Designing a nanobody against a CopG domain protein

An arginine on one of the target's helices reaches toward the nanobody's CDR3 loop, lying against a leucine and hydrogen bonding to the loop's backbone. Nearby are tyrosines, acidic side chains and the edge of a beta strand. This surface belongs to a ribbon-helix-helix CopG domain-containing protein from the TACK group of archaea.

Target sequence: MILVIRGVDNKKLREFKAEAKRRGLSLSQALEEAIELWLKKVEADENNAAYEREKNRLKEYYGKYAVFAYGKLLGVYETLEDVTETLKKLSQRPRHSIVVRIGIDDAARAEMEWWGGSLSKSKL

Starting nanobody: QVQLVESGGGLVRTGGSLRLSCAASGSFSNMLIVKWYRQAPGLQREWIATIFANGKTDYASSVEGRFTGSRENEETVYLYLNNLEPEDTAVYYCEVLLQGGTSDYWGQGTQVTVSS

This is the structural model for those sequences.
Amino acid sequence: MILVIRGVDNKKLREFKAEAKRRGLSLSQALEEAIELWLKKVEADENNAAYEREKNRLKEYYGKYAVFAYGKLLGVYETLEDVTETLKKLSQRPRHSIVVRIGIDDAARAEMEWWGGSLSKSKL
Amino acid sequence: QVQLVESGGGLVRTGGSLRLSCAASGSFSNMLIVKWYRQAPGLQREWIATIFANGKTDYASSVEGRFTGSRENEETVYLYLNNLEPEDTAVYYCEVLLQGGTSDYWGQGTQVTVSS
Repeated sequence: MILVIRGVDNKKLREFKAEAKRRGLSLSQALEEAIELWLKKVEADENNAAYEREKNRLKEYYGKYAVFAYGKLLGVYETLEDVTETLKKLSQRPRHSIVVRIGIDDAARAEMEWWGGSLSKSKL
Repeated sequence: QVQLVESGGGLVRTGGSLRLSCAASGSFSNMLIVKWYRQAPGLQREWIATIFANGKTDYASSVEGRFTGSRENEETVYLYLNNLEPEDTAVYYCEVLLQGGTSDYWGQGTQVTVSS
């Protein structure tokens, strides 16, 4: 697919091209990587917003697990294994999810990401 | 607008069984967690079961082994009451955390009466 874009900042574009070259990436490869990262950030922002809206409603479920994906509270589960199985069964895998053990986890440290079909927890 | 409807109550003899249901109506998303309570005349409400989003269920010790919770789908859950005793006579309520809601939702209750 050919894509033509007008009005991109020349300095940003030069820096992007130079960095792609240093990494041995084609511009297409670098752009696809940038698009994927941006889409993941959009999903992460939506999930974090959902967490902030819902966290007070969840206080009574201390010790259980809440999952946020698709910009919403997806469910409340008894165990982390239940969460993992639920996420693996989704027909359309999210780029980002939040898994929180209610009342125990720091929300900033409970983010989970899909990488190549695997779940990973965000670093502490 | 969202309504929760409990149903399945009735009169049953000691040792009998009933299936209670809690169903949500209206335009909304799923039940994120469902809790069952009961209230006998003159007593405070008692928590009896919690049904999680995947259908697994925790029970109060007073009903464990006799009651079984299950999730039919995103909008309906069941509570199977087995080996009922006169002490199980109460109004049974569900409390639901609905996706997109601002607080927990409660139904009107369904009467269960267990005769000798």

None of these binders has been made or tested, and all structures and binding effects are computed. Residues are numbered sequentially along each chain, without an antibody numbering scheme.

That arginine is target R57. In the starting design, CDR1 rests on target Y61, L73 and V76, while CDR2 follows the strand from target G75 to Y77. Binder K35, K56 and D58 form salt bridges with target E60, D82 and K64, respectively. Each trial changes the current lead, the best design up to that point.

1. What happens when the binder takes F52V in CDR2 together with D104N in CDR3? Prediction: the pair is strongly deleterious. In the current lead, binder F52 lies against target K64, Y77 and E78, and binder D104 sits near target E60. The variant cannot be placed reliably on the target. Valine may be too small to replace the aromatic ring, but this trial alone cannot separate the changes.

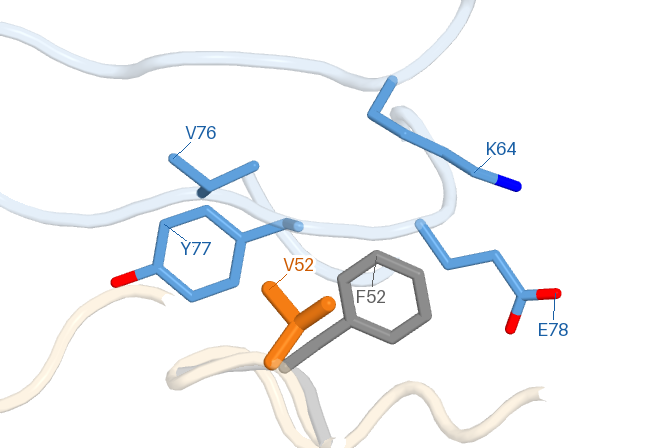
Overlay of F52V near target K64, V76, Y77 and E78, with the old side chain gray, the new one orange and the target's residues blue. Each close-up shows one of several predicted models, with close polar atoms joined by dashes; the discussion ignores those that don't recur across predictions.

2. How does G100P in CDR3 fare? Prediction: it binds far worse. Binder G100 only grazes target E54 and R57, yet with proline no dependable complex emerges. There is little contact to lose here, so loop shape is the likelier explanation: glycine allows backbone angles that proline forbids.

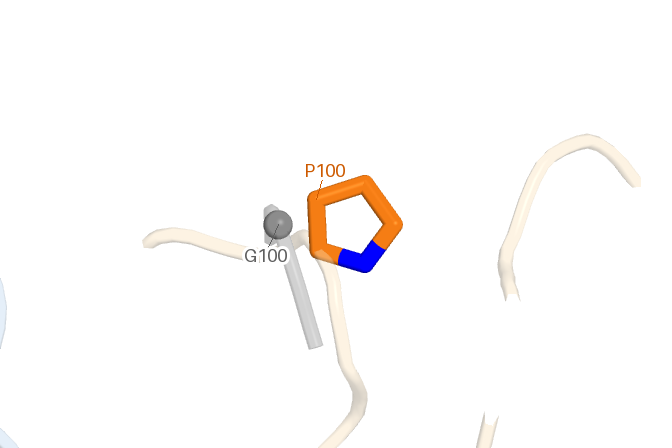
Close-up of G100P, with no target residue near enough to be drawn.

3. And G101E, one position along? Prediction: it impairs binding. The backbone of binder G101 hydrogen bonds to target R57, and glutamate keeps that bond without adding a salt bridge to the arginine. The contacts do not explain the decline, though the loop may depend on glycine's flexibility.

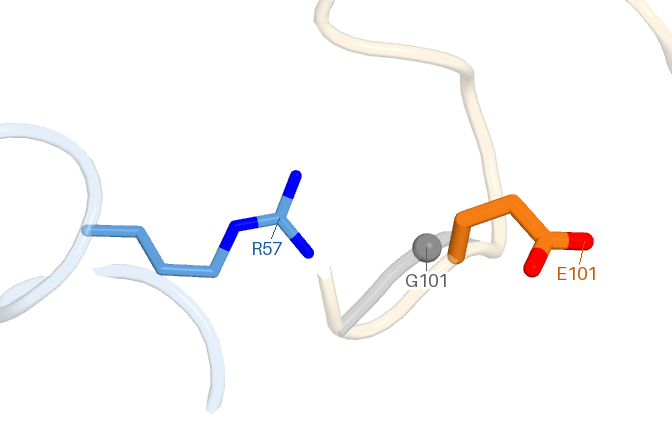
Close-up of G101E beside target R57.

4. What do F52L and D58N do together in CDR2? Prediction: they greatly impair binding. Leucine replaces the ring that meets target K64, Y77 and E78. Asparagine removes a negative charge near target E78, but that same charge forms the salt bridge with target K64. The resulting binding mode is uncertain, and either loss could be responsible.

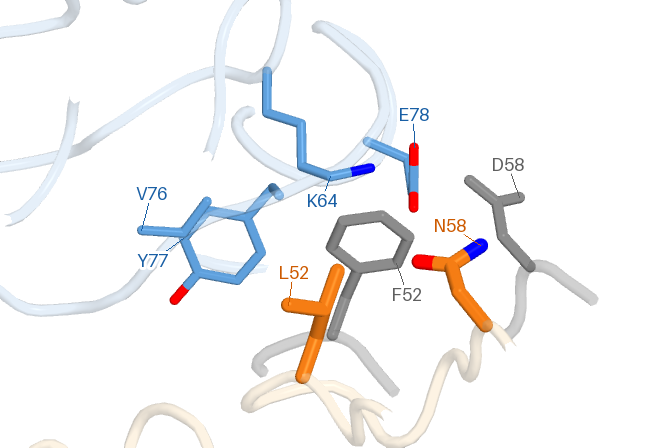
F52L and D58N with target K64, V76, Y77 and E78.

5. What should we expect from S103F in CDR3? Prediction: much worse binding. Binder S103 just brushes target R57, and the phenylalanine variant finds no convincing position on the target. A bulky ring may crowd the arginine or distort the loop around it. The starting design is still the current lead.

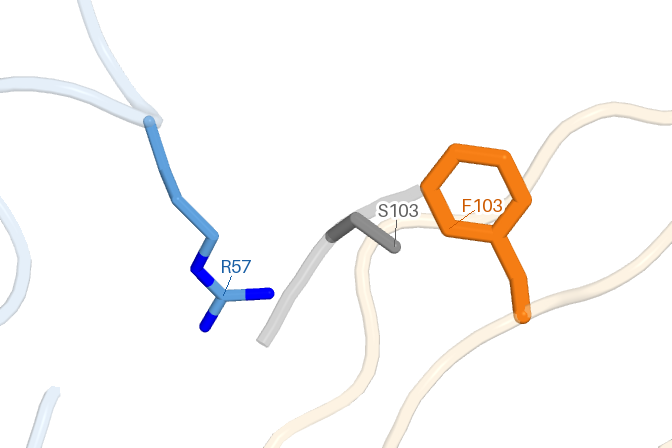
Overlay of S103F next to target R57.

6. What does D104N do on its own? Prediction: it improves binding, and the change is carried forward. Binder D104 holds a negative charge near the equally negative target E60, whereas the uncharged asparagine hydrogen bonds to target E60 and Y61. Binder L32 also gains a main-chain hydrogen bond with target V76, and the backbone of binder S103 bonds to target R57. Exchanging repulsion for hydrogen bonding plausibly explains the gain, which also points to F52V as the damaging change in trial 1.

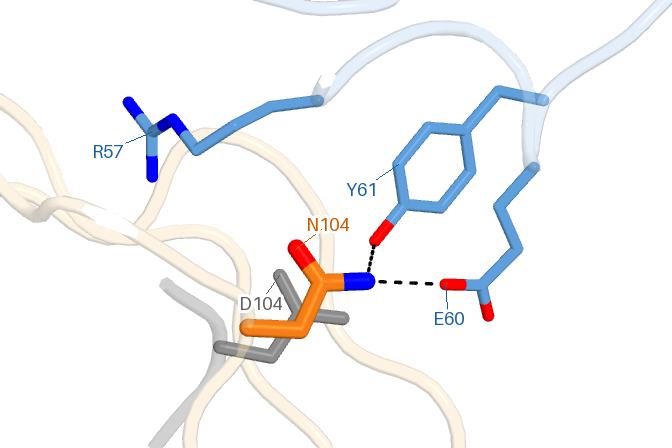
D104N among target R57, E60 and Y61.

7. How does a charge reversal in CDR3, E95R, turn out? Prediction: it is beneficial, and joins D104N in the current lead. Binder E95 is another acid close to target E60. Arginine instead lies against that glutamate and forms a salt bridge with it. Around it, binder K35 loses its own bridge to target E60, and binder N104 trades its hydrogen bond to target Y61 for one to the backbone of target R57. Since one bridge replaces another, relief of repulsion may be the main benefit.

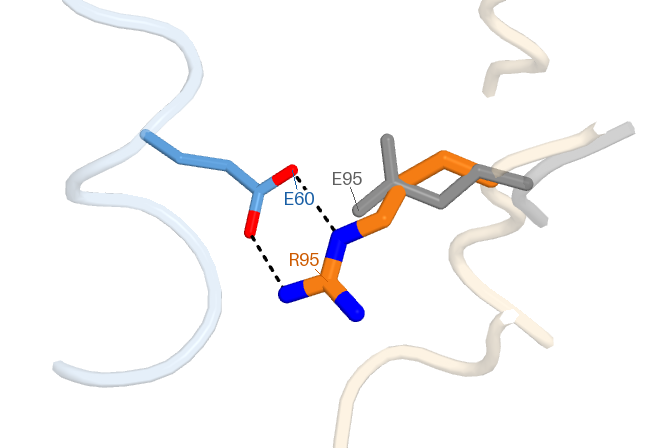
Close-up of E95R with target E60.

8. What follows from G101V in CDR3? Prediction: the variant binds worse. Valine preserves the backbone hydrogen bond to target R57. Binder N104 now leans on that arginine, while binder L32 loses its main-chain bond with target V76. A charged and a hydrophobic replacement have both fallen short here, which suggests that having no side chain suits this position.

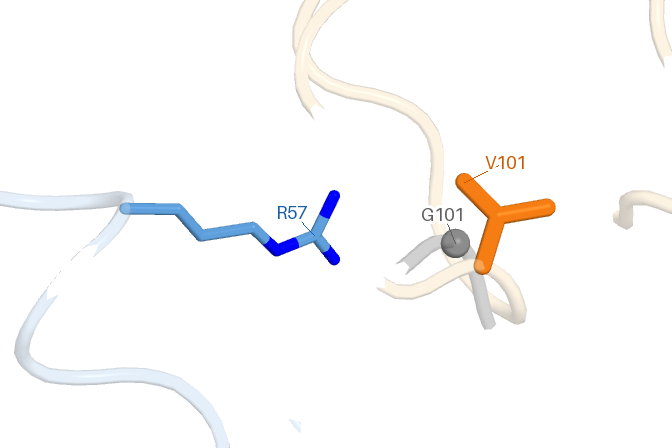
G101V alongside target R57.

9. Suppose I33K in CDR1 comes with L97M in CDR3: what then? Prediction: binding is severely impaired. Binder I33 sits against target Y61 and V76, and binder L97 against target R57 and Y61, making a largely hydrophobic patch. The variant has no trustworthy placement. Burying a lysine there could be costly, and methionine could fit less well, but neither effect is isolated.

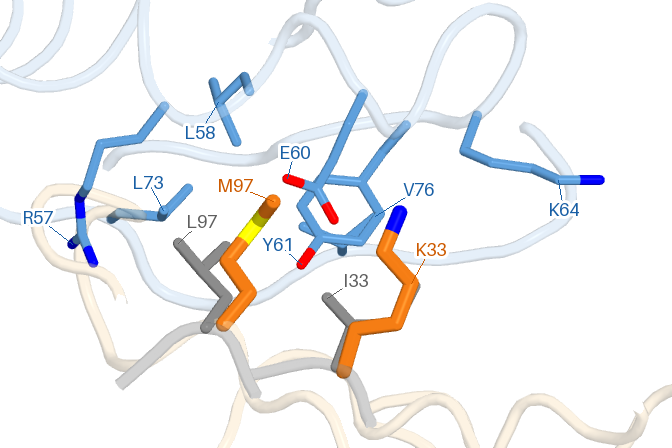
Overlay of I33K and L97M near target R57, Y61, L73 and V76.

10. What about L97I alone? Prediction: it is strongly deleterious. Leucine fits against target R57 and Y61, whereas the isoleucine variant yields no reliable complex. The two side chains match in size and are both hydrophobic, so shape is the probable cause. Isoleucine branches right next to the backbone, which may spoil the fit or shift the loop.

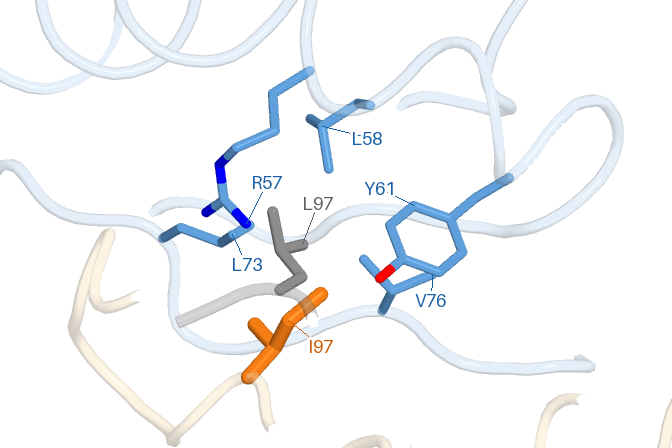
L97I with target R57, L58, Y61, L73 and V76.

11. How does CDR2 respond to F52R? Prediction: the nanobody binds far worse. The phenylalanine's contacts with target K64, Y77 and E78 disappear, the arginine finds no lasting partner, and the binder docks differently. Although target E78 offers an opposite charge, this spot seems to prefer a flat aromatic ring, in keeping with the valine and leucine variants.

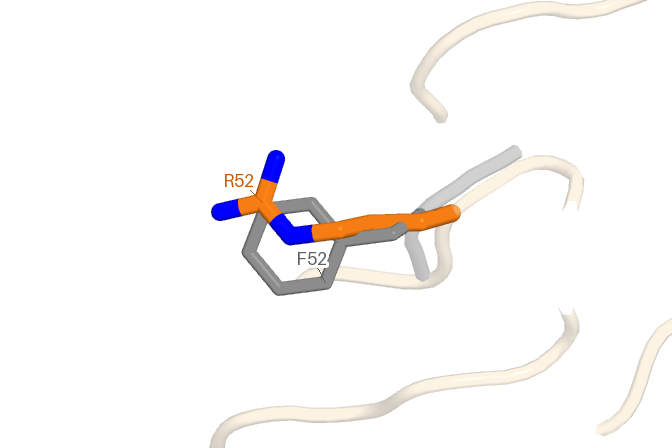
Overlay of F52R, with no target residue close enough to be drawn.

12. What is the effect of S103W in CDR3? Prediction: it greatly impairs binding. In the current lead, the backbone of binder S103 hydrogen bonds to target R57. With tryptophan, the complex is too uncertain for its contacts to be read. As with phenylalanine, a large ring probably cannot be accommodated where the loop passes the arginine.

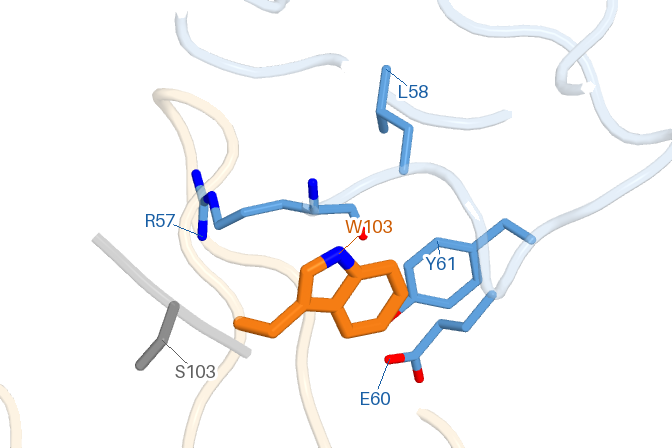
Overlay of S103W near target R57, L58, E60 and Y61.

13. Where do N54M in CDR2 and G101D in CDR3 take us? Prediction: to much worse binding. Binder N54 rests on target Y77, and binder G101 bonds through its backbone to target R57, but the variant has no well-defined binding mode. Earlier trials make the loss of glycine a suspect, although methionine may add to the damage.

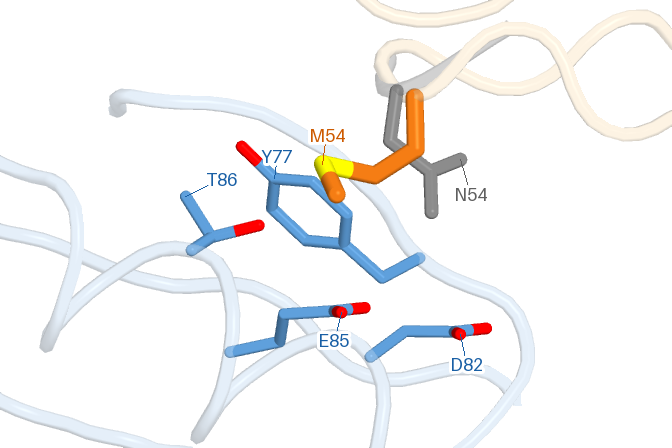
Overlay of N54M with target Y77, D82, E85 and T86.

14. What comes of A53T and D58R, both in CDR2? Prediction: the pair is beneficial, and both changes enter the current lead. Like alanine, threonine lies against target G75 and Y77 and pairs its backbone with that of target V76, and it adds a further hydrogen bond to the V76 backbone. Binder D58, by now without its bridge to target K64, sits near the like charge of target E78, whereas arginine touches that glutamate and forms a salt bridge with it. Binder L32 loses its main-chain bond to target V76. Both changes make chemical sense, and the credit cannot be divided between them.

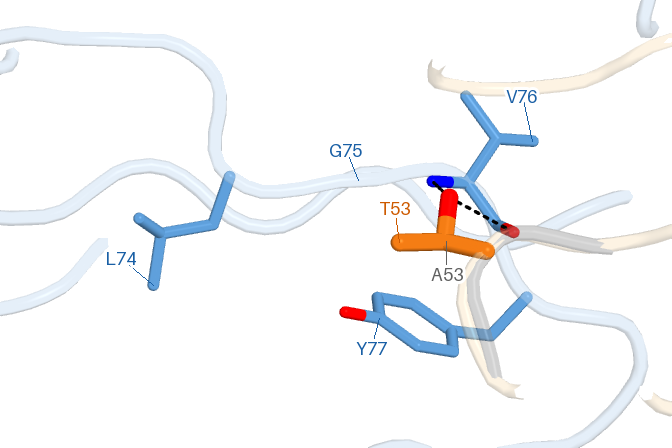
A53T beside target L74, G75, V76 and Y77.

15. What does T53P do at the edge of the target's strand? Prediction: it impairs binding. Proline touches target V76 and Y77, but the threonine's hydrogen bonds to target V76 and its contact with target G75 are gone. Proline has neither a backbone NH nor a hydroxyl, which probably makes it a poor partner for an exposed strand.

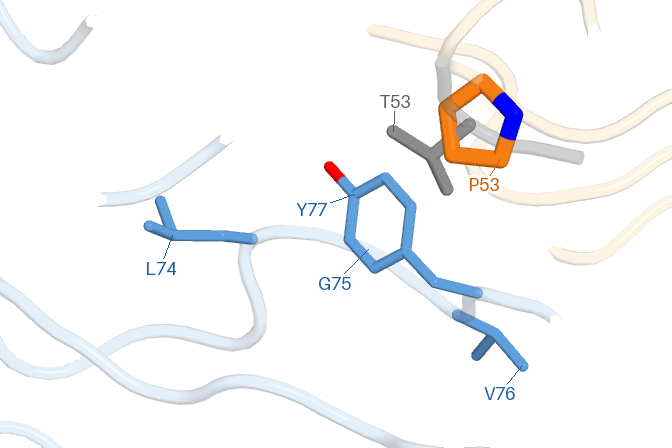
Close-up of T53P with target L74, G75, V76 and Y77.

16. How do the neighbouring changes T53M and N54R fare? Prediction: together they are strongly deleterious. Methionine still meets target G75 and Y77 but loses the hydrogen bonds to target V76. Arginine gives up the asparagine's contact with target Y77 and brings a positive charge near target K89. Elsewhere, binder K35 regains its bridge to target E60, and binder K56 shifts its packing from target E78 to D82. Lost strand pairing and new repulsion could both contribute.

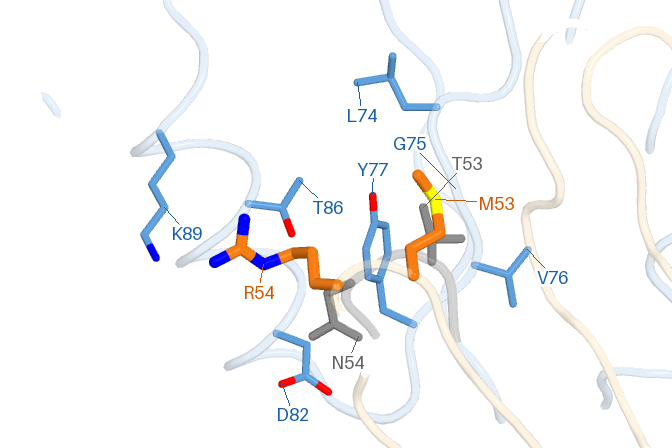
T53M and N54R near target G75, V76, Y77, D82 and K89.

17. What happens with R95Y in CDR3? Prediction: it is roughly neutral, and the current lead keeps R95. The salt bridge to target E60 gives way to a tyrosine that lies against the glutamate and hydrogen bonds to it. Binder N104 gains packing and a hydrogen bond with target Y61, while binder G101 loses its backbone bond to target R57. A positive charge thus seems optional here, supporting the idea that removing the acid is what matters in trial 7.

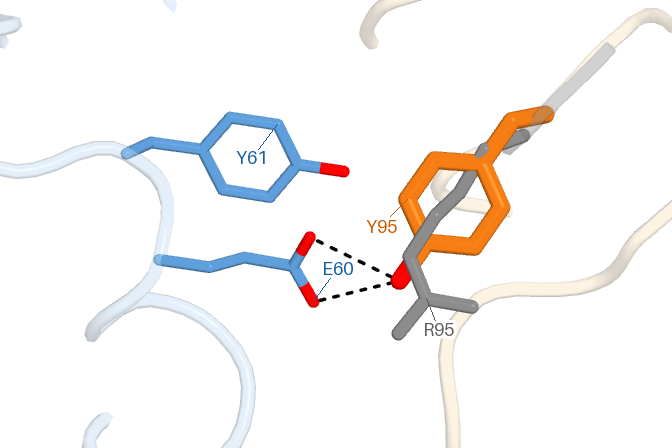
R95Y with target E60 and Y61.

The best design overall is the one from trial 14, carrying A53T, D58R, E95R and D104N. It is predicted to bind far better than the starting nanobody, and its interface is modelled with confidence.

Final sequence: QVQLVESGGGLVRTGGSLRLSCAASGSFSNMLIVKWYRQAPGLQREWIATIFTNGKTRYASSVEGRFTGSRENEETVYLYLNNLEPEDTAVYYCRVLLQGGTSNYWGQGTQVTVSS

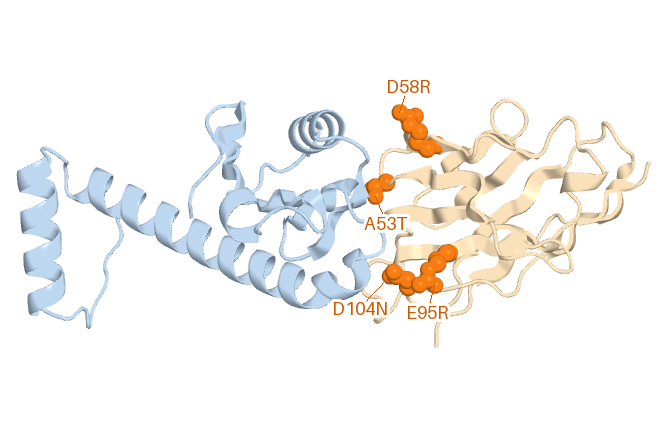
The whole final complex, with the target pale blue, the binder pale orange and the side chains that differ from the start as orange spheres.

So what does this target want from a binder? The predictions favor positive or uncharged polar side chains opposite its acids. Near target E60, that means asparagine at binder position 104 and arginine or tyrosine at 95. Near target E78 and D82, binder R58 and K56 supply salt bridges. Along the target's strand, the favored designs keep the backbone bond to V76, with alanine or threonine at binder position 53, bearing in mind that T53 and R58 are only assessed together.

The predictions also favor keeping the existing packing: an aromatic binder F52 against target K64, Y77 and E78, and leucine at binder position 97 against target R57 and Y61. Binder I33 and N54 look worth preserving too, though that evidence comes from paired changes. Around target R57, CDR3 works largely through its backbone, and does best with glycine at 100 and 101 and a small serine at 103.

What the predictions disfavor in the binder is an acid facing target E60, proline at 53 or 100, a large ring at 103, and even a modest change of shape at 97. A nearby opposite charge on the target is not enough to justify a charged side chain, as G101E and F52R illustrate.